An antibody Fv against a transglycosylase SLT domain

The site posed a mixed chemical problem. It offered nonpolar side chains on helices and strands, with lysines and glutamines close by. A binder had to cover the greasy patches without burying an unpartnered charge. The target was a transglycosylase SLT domain-containing protein from Paracidovorax wautersii. Every statement about binding here rests on a predicted interface, so structures and outcomes alike were computed, not measured.

Target sequence: MVTQNALSADADQCIAAAAQYHRVNAEVLRSILNIESGFKPGTVSKNTDQSIDVGMGGTNSIHFPELAKFGITPQHLLAPCNSIFTTAWLLGRAVRRHGESWYGYAAFHSTTPYFNSRYQILIHNDLVRRGRKNGTLISVPPLKAP

Starting Fv: VH: DVQLQESGPSLVKPSQTLSLTCSVTGDSIDDERWSWIRKFPGNRLEYMGYVKDEDDTFYNPSLKSRISITRDTSKNQYYLDLNSVTTEDTATYYCANYKGNYWGQGTLVTVSA VL: DIVLTQSPATLSVTPGNSVSLSCRASQSILILLHWYQQKSHESPRLLIKFADDLQSGIPSRFSGSGSGTDFTLSINSVETEDFGMYFCQQTDNFPTTFGGGTKLEIK

This is the structural model for those sequences.
Amino acid sequence: MVTQNALSADADQCIAAAAQYHRVNAEVLRSILNIESGFKPGTVSKNTDQSIDVGMGGTNSIHFPELAKFGITPQHLLAPCNSIFTTAWLLGRAVRRHGESWYGYAAFHSTTPYFNSRYQILIHNDLVRRGRKNGTLISVPPLKAP
Amino acid sequence: DVQLQESGPSLVKPSQTLSLTCSVTGDSIDDERWSWIRKFPGNRLEYMGYVKDEDDTFYNPSLKSRISITRDTSKNQYYLDLNSVTTEDTATYYCANYKGNYWGQGTLVTVSA
Amino acid sequence: DIVLTQSPATLSVTPGNSVSLSCRASQSILILLHWYQQKSHESPRLLIKFADDLQSGIPSRFSGSGSGTDFTLSINSVETEDFGMYFCQQTDNFPTTFGGGTKLEIK
Repeated sequence: MVTQNALSADADQCIAAAAQYHRVNAEVLRSILNIESGFKPGTVSKNTDQSIDVGMGGTNSIHFPELAKFGITPQHLLAPCNSIFTTAWLLGRAVRRHGESWYGYAAFHSTTPYFNSRYQILIHNDLVRRGRKNGTLISVPPLKAP
Repeated sequence: DVQLQESGPSLVKPSQTLSLTCSVTGDSIDDERWSWIRKFPGNRLEYMGYVKDEDDTFYNPSLKSRISITRDTSKNQYYLDLNSVTTEDTATYYCANYKGNYWGQGTLVTVSA
Repeated sequence: DIVLTQSPATLSVTPGNSVSLSCRASQSILILLHWYQQKSHESPRLLIKFADDLQSGIPSRFSGSGSGTDFTLSINSVETEDFGMYFCQQTDNFPTTFGGGTKLEIK
């Protein structure tokens, strides 16, 4: 696993390497990173459920105890390549658990049907915008209040 | 409303196993991390560990050969076992969720011959 | 292990005055610092998560600030019910650790 801090070009290399290592679709991984942070390293966002998301891949604090067992701290997630590899690991787990499907990719974000379907649309739209998927943009359902 | 209640012996002899139960009401213990924390005389707090499932359990390295934290979802309880106790294990023991927003009242356990 | 150093150890205050309690980490813990209150014969009560996120049901006179290594809990216009122990906790690295505490007492 590459652990160095990365510039934009190094981030593309990290995406390719992480997708190969964790056996996930690189274009879906790239879409997730764009959706979660717009490729901005050092992102820290607070959620309404008393959790936080850290890094380019929006890694949720629910995963921090598990990451700690591998020696990965929240500070490590501020580095682009570390965040990218962590995101690929989580995506790979979602796909193995829920299948290699649009539901499985969006299970990275949620297994709740409404939010999973919404995230599938976000991934679809990102792929279409980047010319990686044929189709038209789909209207994104609103985020429901909790 | 989630409530946690510790139960178990208040006095344990050195070299024995300290065994405590945390009973949780108001929500299922599934899908969350459940902790044990202890407070020594002198107000020092020590995080002992948590349990969630077989693949997501943590024990403080200072205790790892002596500690076991387990759960029983059918009883909605989780447990602390601390082996080979000494007088230095005298403390108030708390159960709490990992997030820290639910705590039991605490139970004082004295280790004395 | 990450050491959290709280200062002062004891803080005497007249009700109505404002106070600040310090927590310093031995290395950066980002914003993964939480504050608890523990009154005599009670269990700890979570006040603030992630440095500055005030928990539901906690009076607005409590606030938190800081990131990295230096964190502050502030109580604006201390009330008699606020006296007791205050602990910080980090969840950046395992084992998670607590500070030694600050006792807030009546002057």

Binder residues carry H: for the heavy chain or L: for the light chain, numbered sequentially along each chain rather than by an antibody scheme. Unprefixed residues belong to the target.

At the start, the heavy chain met the helical stretch from Ile62 to Lys69. The light chain spanned the strand residues around Lys46 and Ile52 and reached the helix bearing Pro74 and Gln75. A script chose the mutations, and each step was compared with the current lead, initially this starting design.

Step 1. H:D56Y appeared strongly detrimental to predicted binding. In CDR-H2, H:Asp56 had formed a salt bridge with Lys69. With tyrosine, the antibody could not be placed reliably on the target. Lost charge, added bulk or both may have been responsible, and the mutation was dropped.

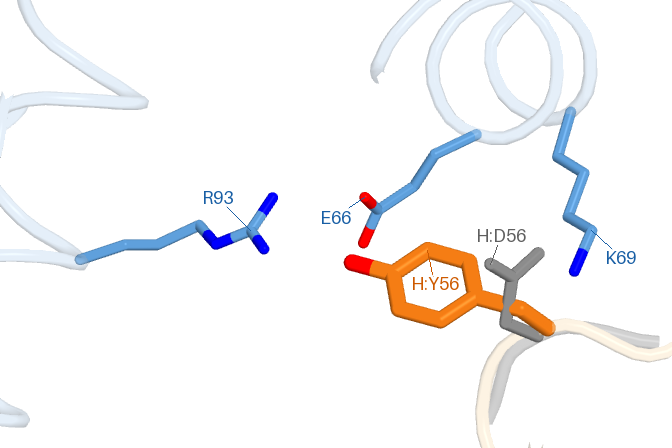
H:D56Y, laid onto the earlier pose near Glu66, Lys69 and Arg93, with the old side chain gray, the new one orange and target residues blue. Each close-up shows one of several predicted models, with close polar atoms joined by dashes; the description keeps to bonds found in a majority of the models.

Step 2. Compared with the current lead, the binder carrying L:I29Y showed a loss of predicted affinity. L:Ile29 in CDR-L1 had only grazed Gln75. Tyrosine made a backbone hydrogen bond to it, but neighboring L:Ser28 lost its own, and H:Asp55 and H:Asp56 let go of Lys69. Despite gains elsewhere, the large ring probably unsettled the fit. Isoleucine stayed.

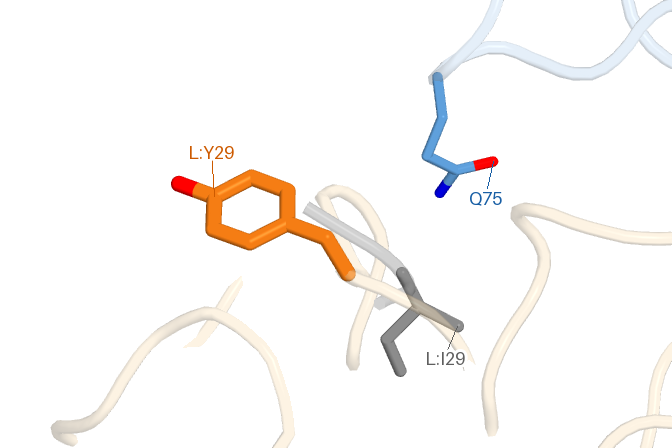
L:I29Y beside Gln75, with the old binder laid onto the new pose.

Step 3. With L:I29V, the binder was expected to track the current lead closely. Valine, like isoleucine, hardly reached Gln75, and the mutation was not kept. The H:Asp56 salt bridge to Lys69 disappeared while L:Asp92 gained contact with Pro74. Losing that bridge alone therefore seemed an incomplete explanation for step 1.

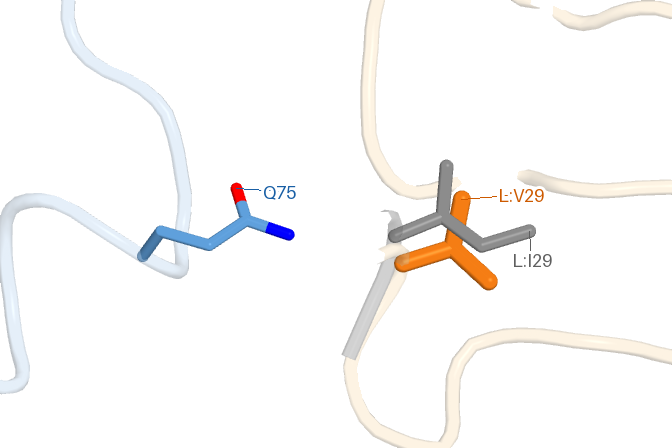
L:I29V beside Gln75.

Step 4. H:D56K + L:D52L appeared highly detrimental to modelled binding. The aspartates had paired with Lys69 and, from CDR-L2, Lys46. Now lysine could repel the former and leucine offered no charge to the latter. No dependable pose emerged, the blame could not be divided, and both mutations were discarded.

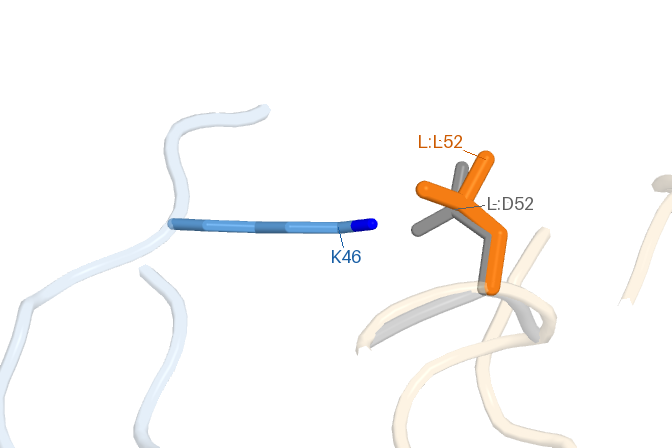
L:D52L near Lys46, with the variant laid onto the earlier pose.

Step 5. Against the current lead, H:R33A brought a large loss of predicted affinity. From CDR-H1, the arginine had hydrogen-bonded to the Ile62 backbone and rested against Pro65. Alanine was too short for either job, which may be why no convincing complex formed. Arginine remained.

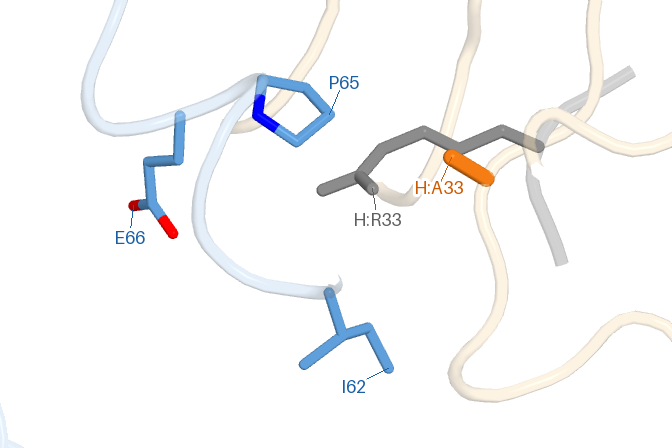
H:R33A near Ile62, Pro65 and Glu66.

Step 6. With H:T57I + L:Q55E, the binder was predicted to underperform the current lead. Isoleucine preserved the backbone hydrogen bond from H:Thr57 to Lys69, although H:Asp55 and H:Asp56 lost their hold on that lysine. In CDR-L2, the hydrogen bond to Gln50 faded to a glancing contact, perhaps because glutamate lacks glutamine's donor group. Either mutation could have been at fault, and neither was kept.

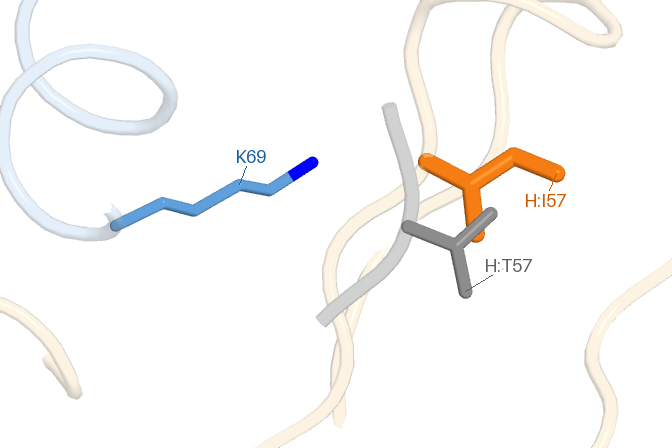
H:T57I beside Lys69.

Step 7. H:Y50R appeared severely detrimental to predicted binding. H:Tyr50 in CDR-H2 had lain against Pro65, and aromatic faces suit proline rings well. Arginine removed that face and brought positive charge near Lys69, plausibly explaining why the model found no trustworthy pose. Tyrosine stayed.

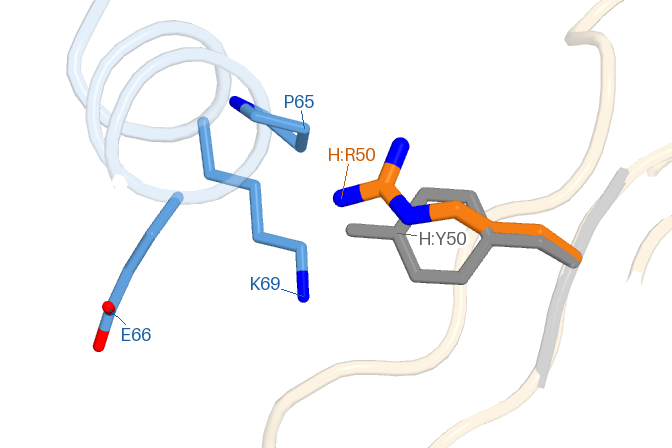
H:Y50R, laid onto the earlier pose near Pro65, Glu66 and Lys69.

Step 8. Compared with the current lead, the binder carrying H:D55E + L:D92A showed a gain in predicted affinity. The longer acid in CDR-H2 exchanged a backbone hydrogen bond to Lys69 for a salt bridge with Arg97. In CDR-L3, alanine brushed Pro74 and Gln75 much as aspartate had, but without a charge. H:Arg33 settled against Ile62, H:Lys99 bonded to the Asp49 backbone and L:Asp53 met Lys46, while the H:Asp56 bridge and the H:Tyr98 contact with Pro65 were lost. This step could not apportion credit, and both mutations entered the new lead.

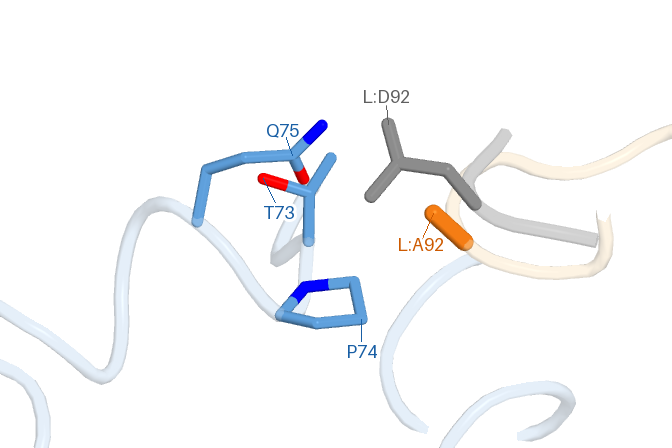
L:D92A beside Thr73, Pro74 and Gln75.

Step 9. With L:D52N + L:F94W, predicted binding stayed close to that of the current lead. Asparagine replaced the Lys46 salt bridge with a hydrogen bond. In CDR-L3, phenylalanine had covered Phe64, Pro65 and Ala68, whereas tryptophan retained only Pro65. H:Phe58 gained contact with Pro65, Glu66 and Lys69, possibly offsetting the losses. The pair was not adopted.

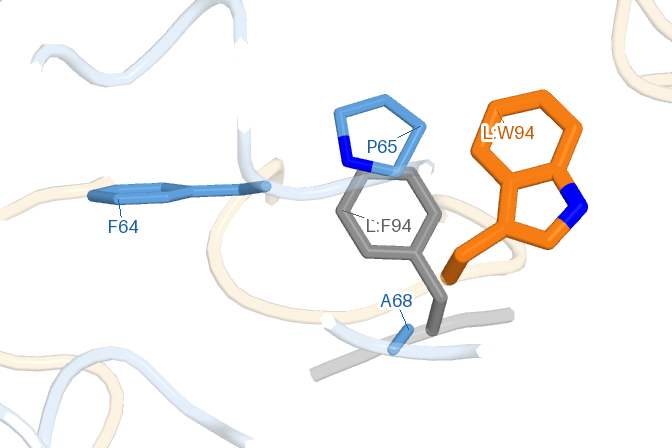
L:F94W near Phe64, Pro65 and Ala68.

Step 10. H:Y50I + L:D52S appeared very damaging to computed binding. The original residues had engaged Pro65 and Lys46, but neither replacement held a consistent contact. The pose shifted, and H:Thr57 lost its bond to Lys69. The result fitted a need for the aromatic ring, though the serine could equally have contributed. The lead was unchanged.

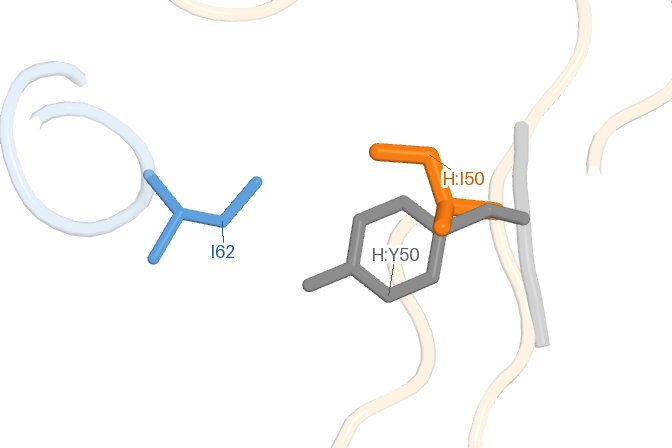
H:Y50I near Ile62, with the old binder laid onto the new pose.

Step 11. Relative to the current lead, L:L32M gave a gain in predicted affinity. This CDR-L1 leucine had touched Ile52, Phe64 and Pro74. Methionine kept Ile52 and Phe64 but gave up Pro74, and L:Leu30 lost Gln75. The contacts did not explain the gain, although a flexible, unbranched chain may have fitted more comfortably. Methionine was carried forward.

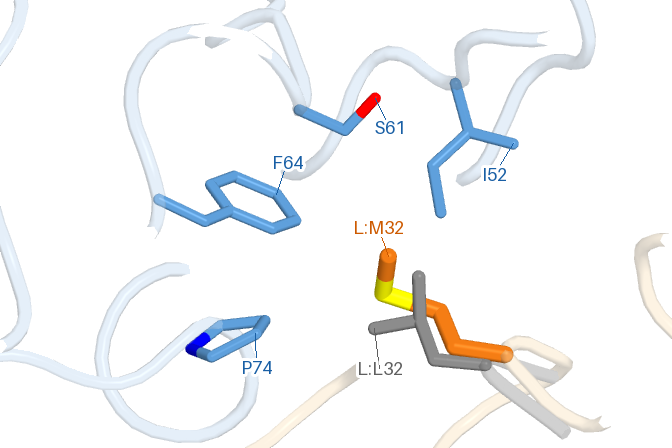
L:L32M among Ile52, Ser61, Phe64 and Pro74.

Step 12. With H:R33Y, the binder was expected to fall short of the current lead. Tyrosine still covered Pro65 but lost arginine's packing and hydrogen bond at Ile62. The H:Lys99 bond to Asp49 also went, while the H:Asp56 bridge returned. Alongside step 5, this suggested that bulk did only part of arginine's job. The mutation was dropped.

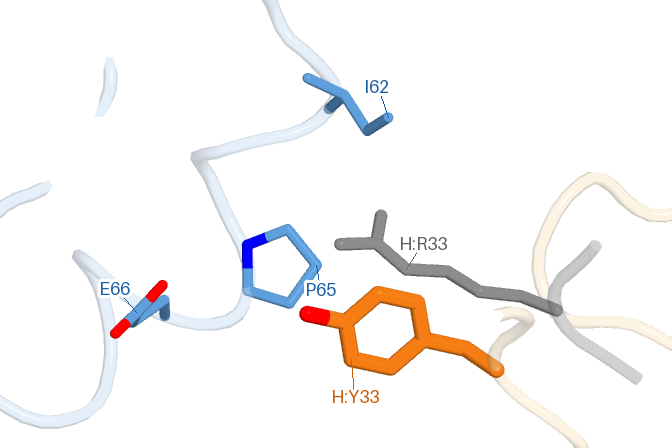
H:R33Y near Ile62, Pro65 and Glu66.

Step 13. L:A92D appeared strongly detrimental to predicted binding. Where alanine had skimmed Pro74 and Gln75, the restored aspartate hydrogen-bonded to Gln75. However, H:Arg33 lost its packing against Ile62, H:Lys99 released Asp49 and L:Leu30 left Val54. The carboxylate may have been costly to desolvate or may have nudged the whole Fv. This reversal isolated alanine's value, at least in this background, and alanine stayed.

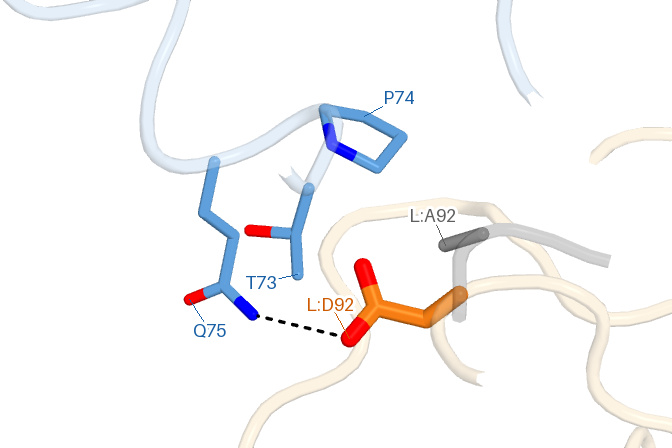
L:A92D beside Thr73, Pro74 and Gln75.

Step 14. Compared with the current lead, the binder carrying H:R33Y + L:L30I showed a loss of predicted affinity. Tyrosine again kept Pro65 and forfeited Ile62. In CDR-L1, isoleucine retained Pro74 and traded Val54 for Val44, Gln75 and Leu78. That broader contact did not rescue the tyrosine variant, and isoleucine was never tested alone. Neither mutation was kept.

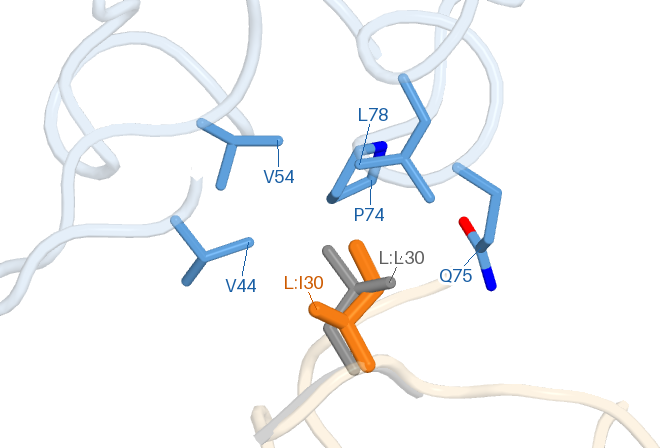
L:L30I among Val44, Val54, Pro74, Gln75 and Leu78.

The best design was the lead from step 11, carrying H:D55E + L:D92A + L:L32M. It was predicted to bind far better than the start, with a confidently modelled interface.

Final Fv: VH: DVQLQESGPSLVKPSQTLSLTCSVTGDSIDDERWSWIRKFPGNRLEYMGYVKDEEDTFYNPSLKSRISITRDTSKNQYYLDLNSVTTEDTATYYCANYKGNYWGQGTLVTVSA VL: DIVLTQSPATLSVTPGNSVSLSCRASQSILIMLHWYQQKSHESPRLLIKFADDLQSGIPSRFSGSGSGTDFTLSINSVETEDFGMYFCQQTANFPTTFGGGTKLEIK

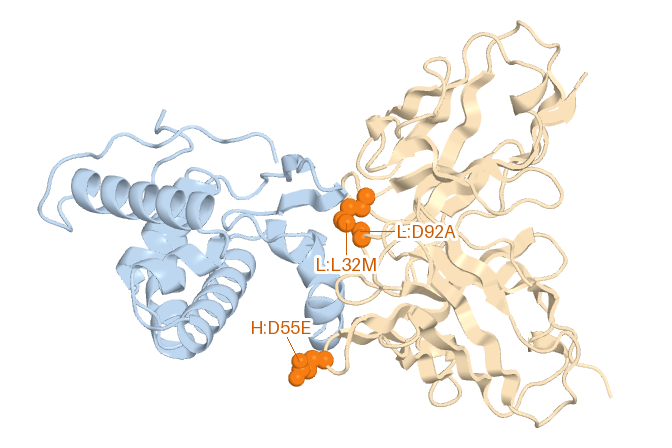
The whole final complex, with the target pale blue, the binder pale orange and side chains that differ from the start as orange spheres.

What, then, did this target want? The predictions favored H:Arg33 reaching the Ile62 backbone, with the aromatic rings of H:Tyr50 and L:Phe94 against Pro65. They favored methionine over leucine at L:32, against Ile52 and Phe64, and small, neutral alanine over aspartate at L:92, beside Pro74. L:Leu30, L:Ile31 and L:Phe50 supplied further nonpolar cover over the strands.

Around that core, the preferred design met Lys46 with L:Asp52 and L:Asp53, although asparagine at L:52 was tolerated alongside L:F94W. It also hydrogen-bonded to Gln50 through L:Gln55, Asp49 through H:Lys99, Lys69 through H:Thr57, and Gln75 through L:Ser28 and L:Asn93. H:Glu55 was never isolated, and its Arg97 bridge was not among the final contacts.

The predictions argued against replacing H:Arg33 or H:Tyr50, against tyrosine at H:56 or L:29, and against aspartate at L:92. An added hydrogen bond was no guarantee of better predicted binding when contacts elsewhere gave way.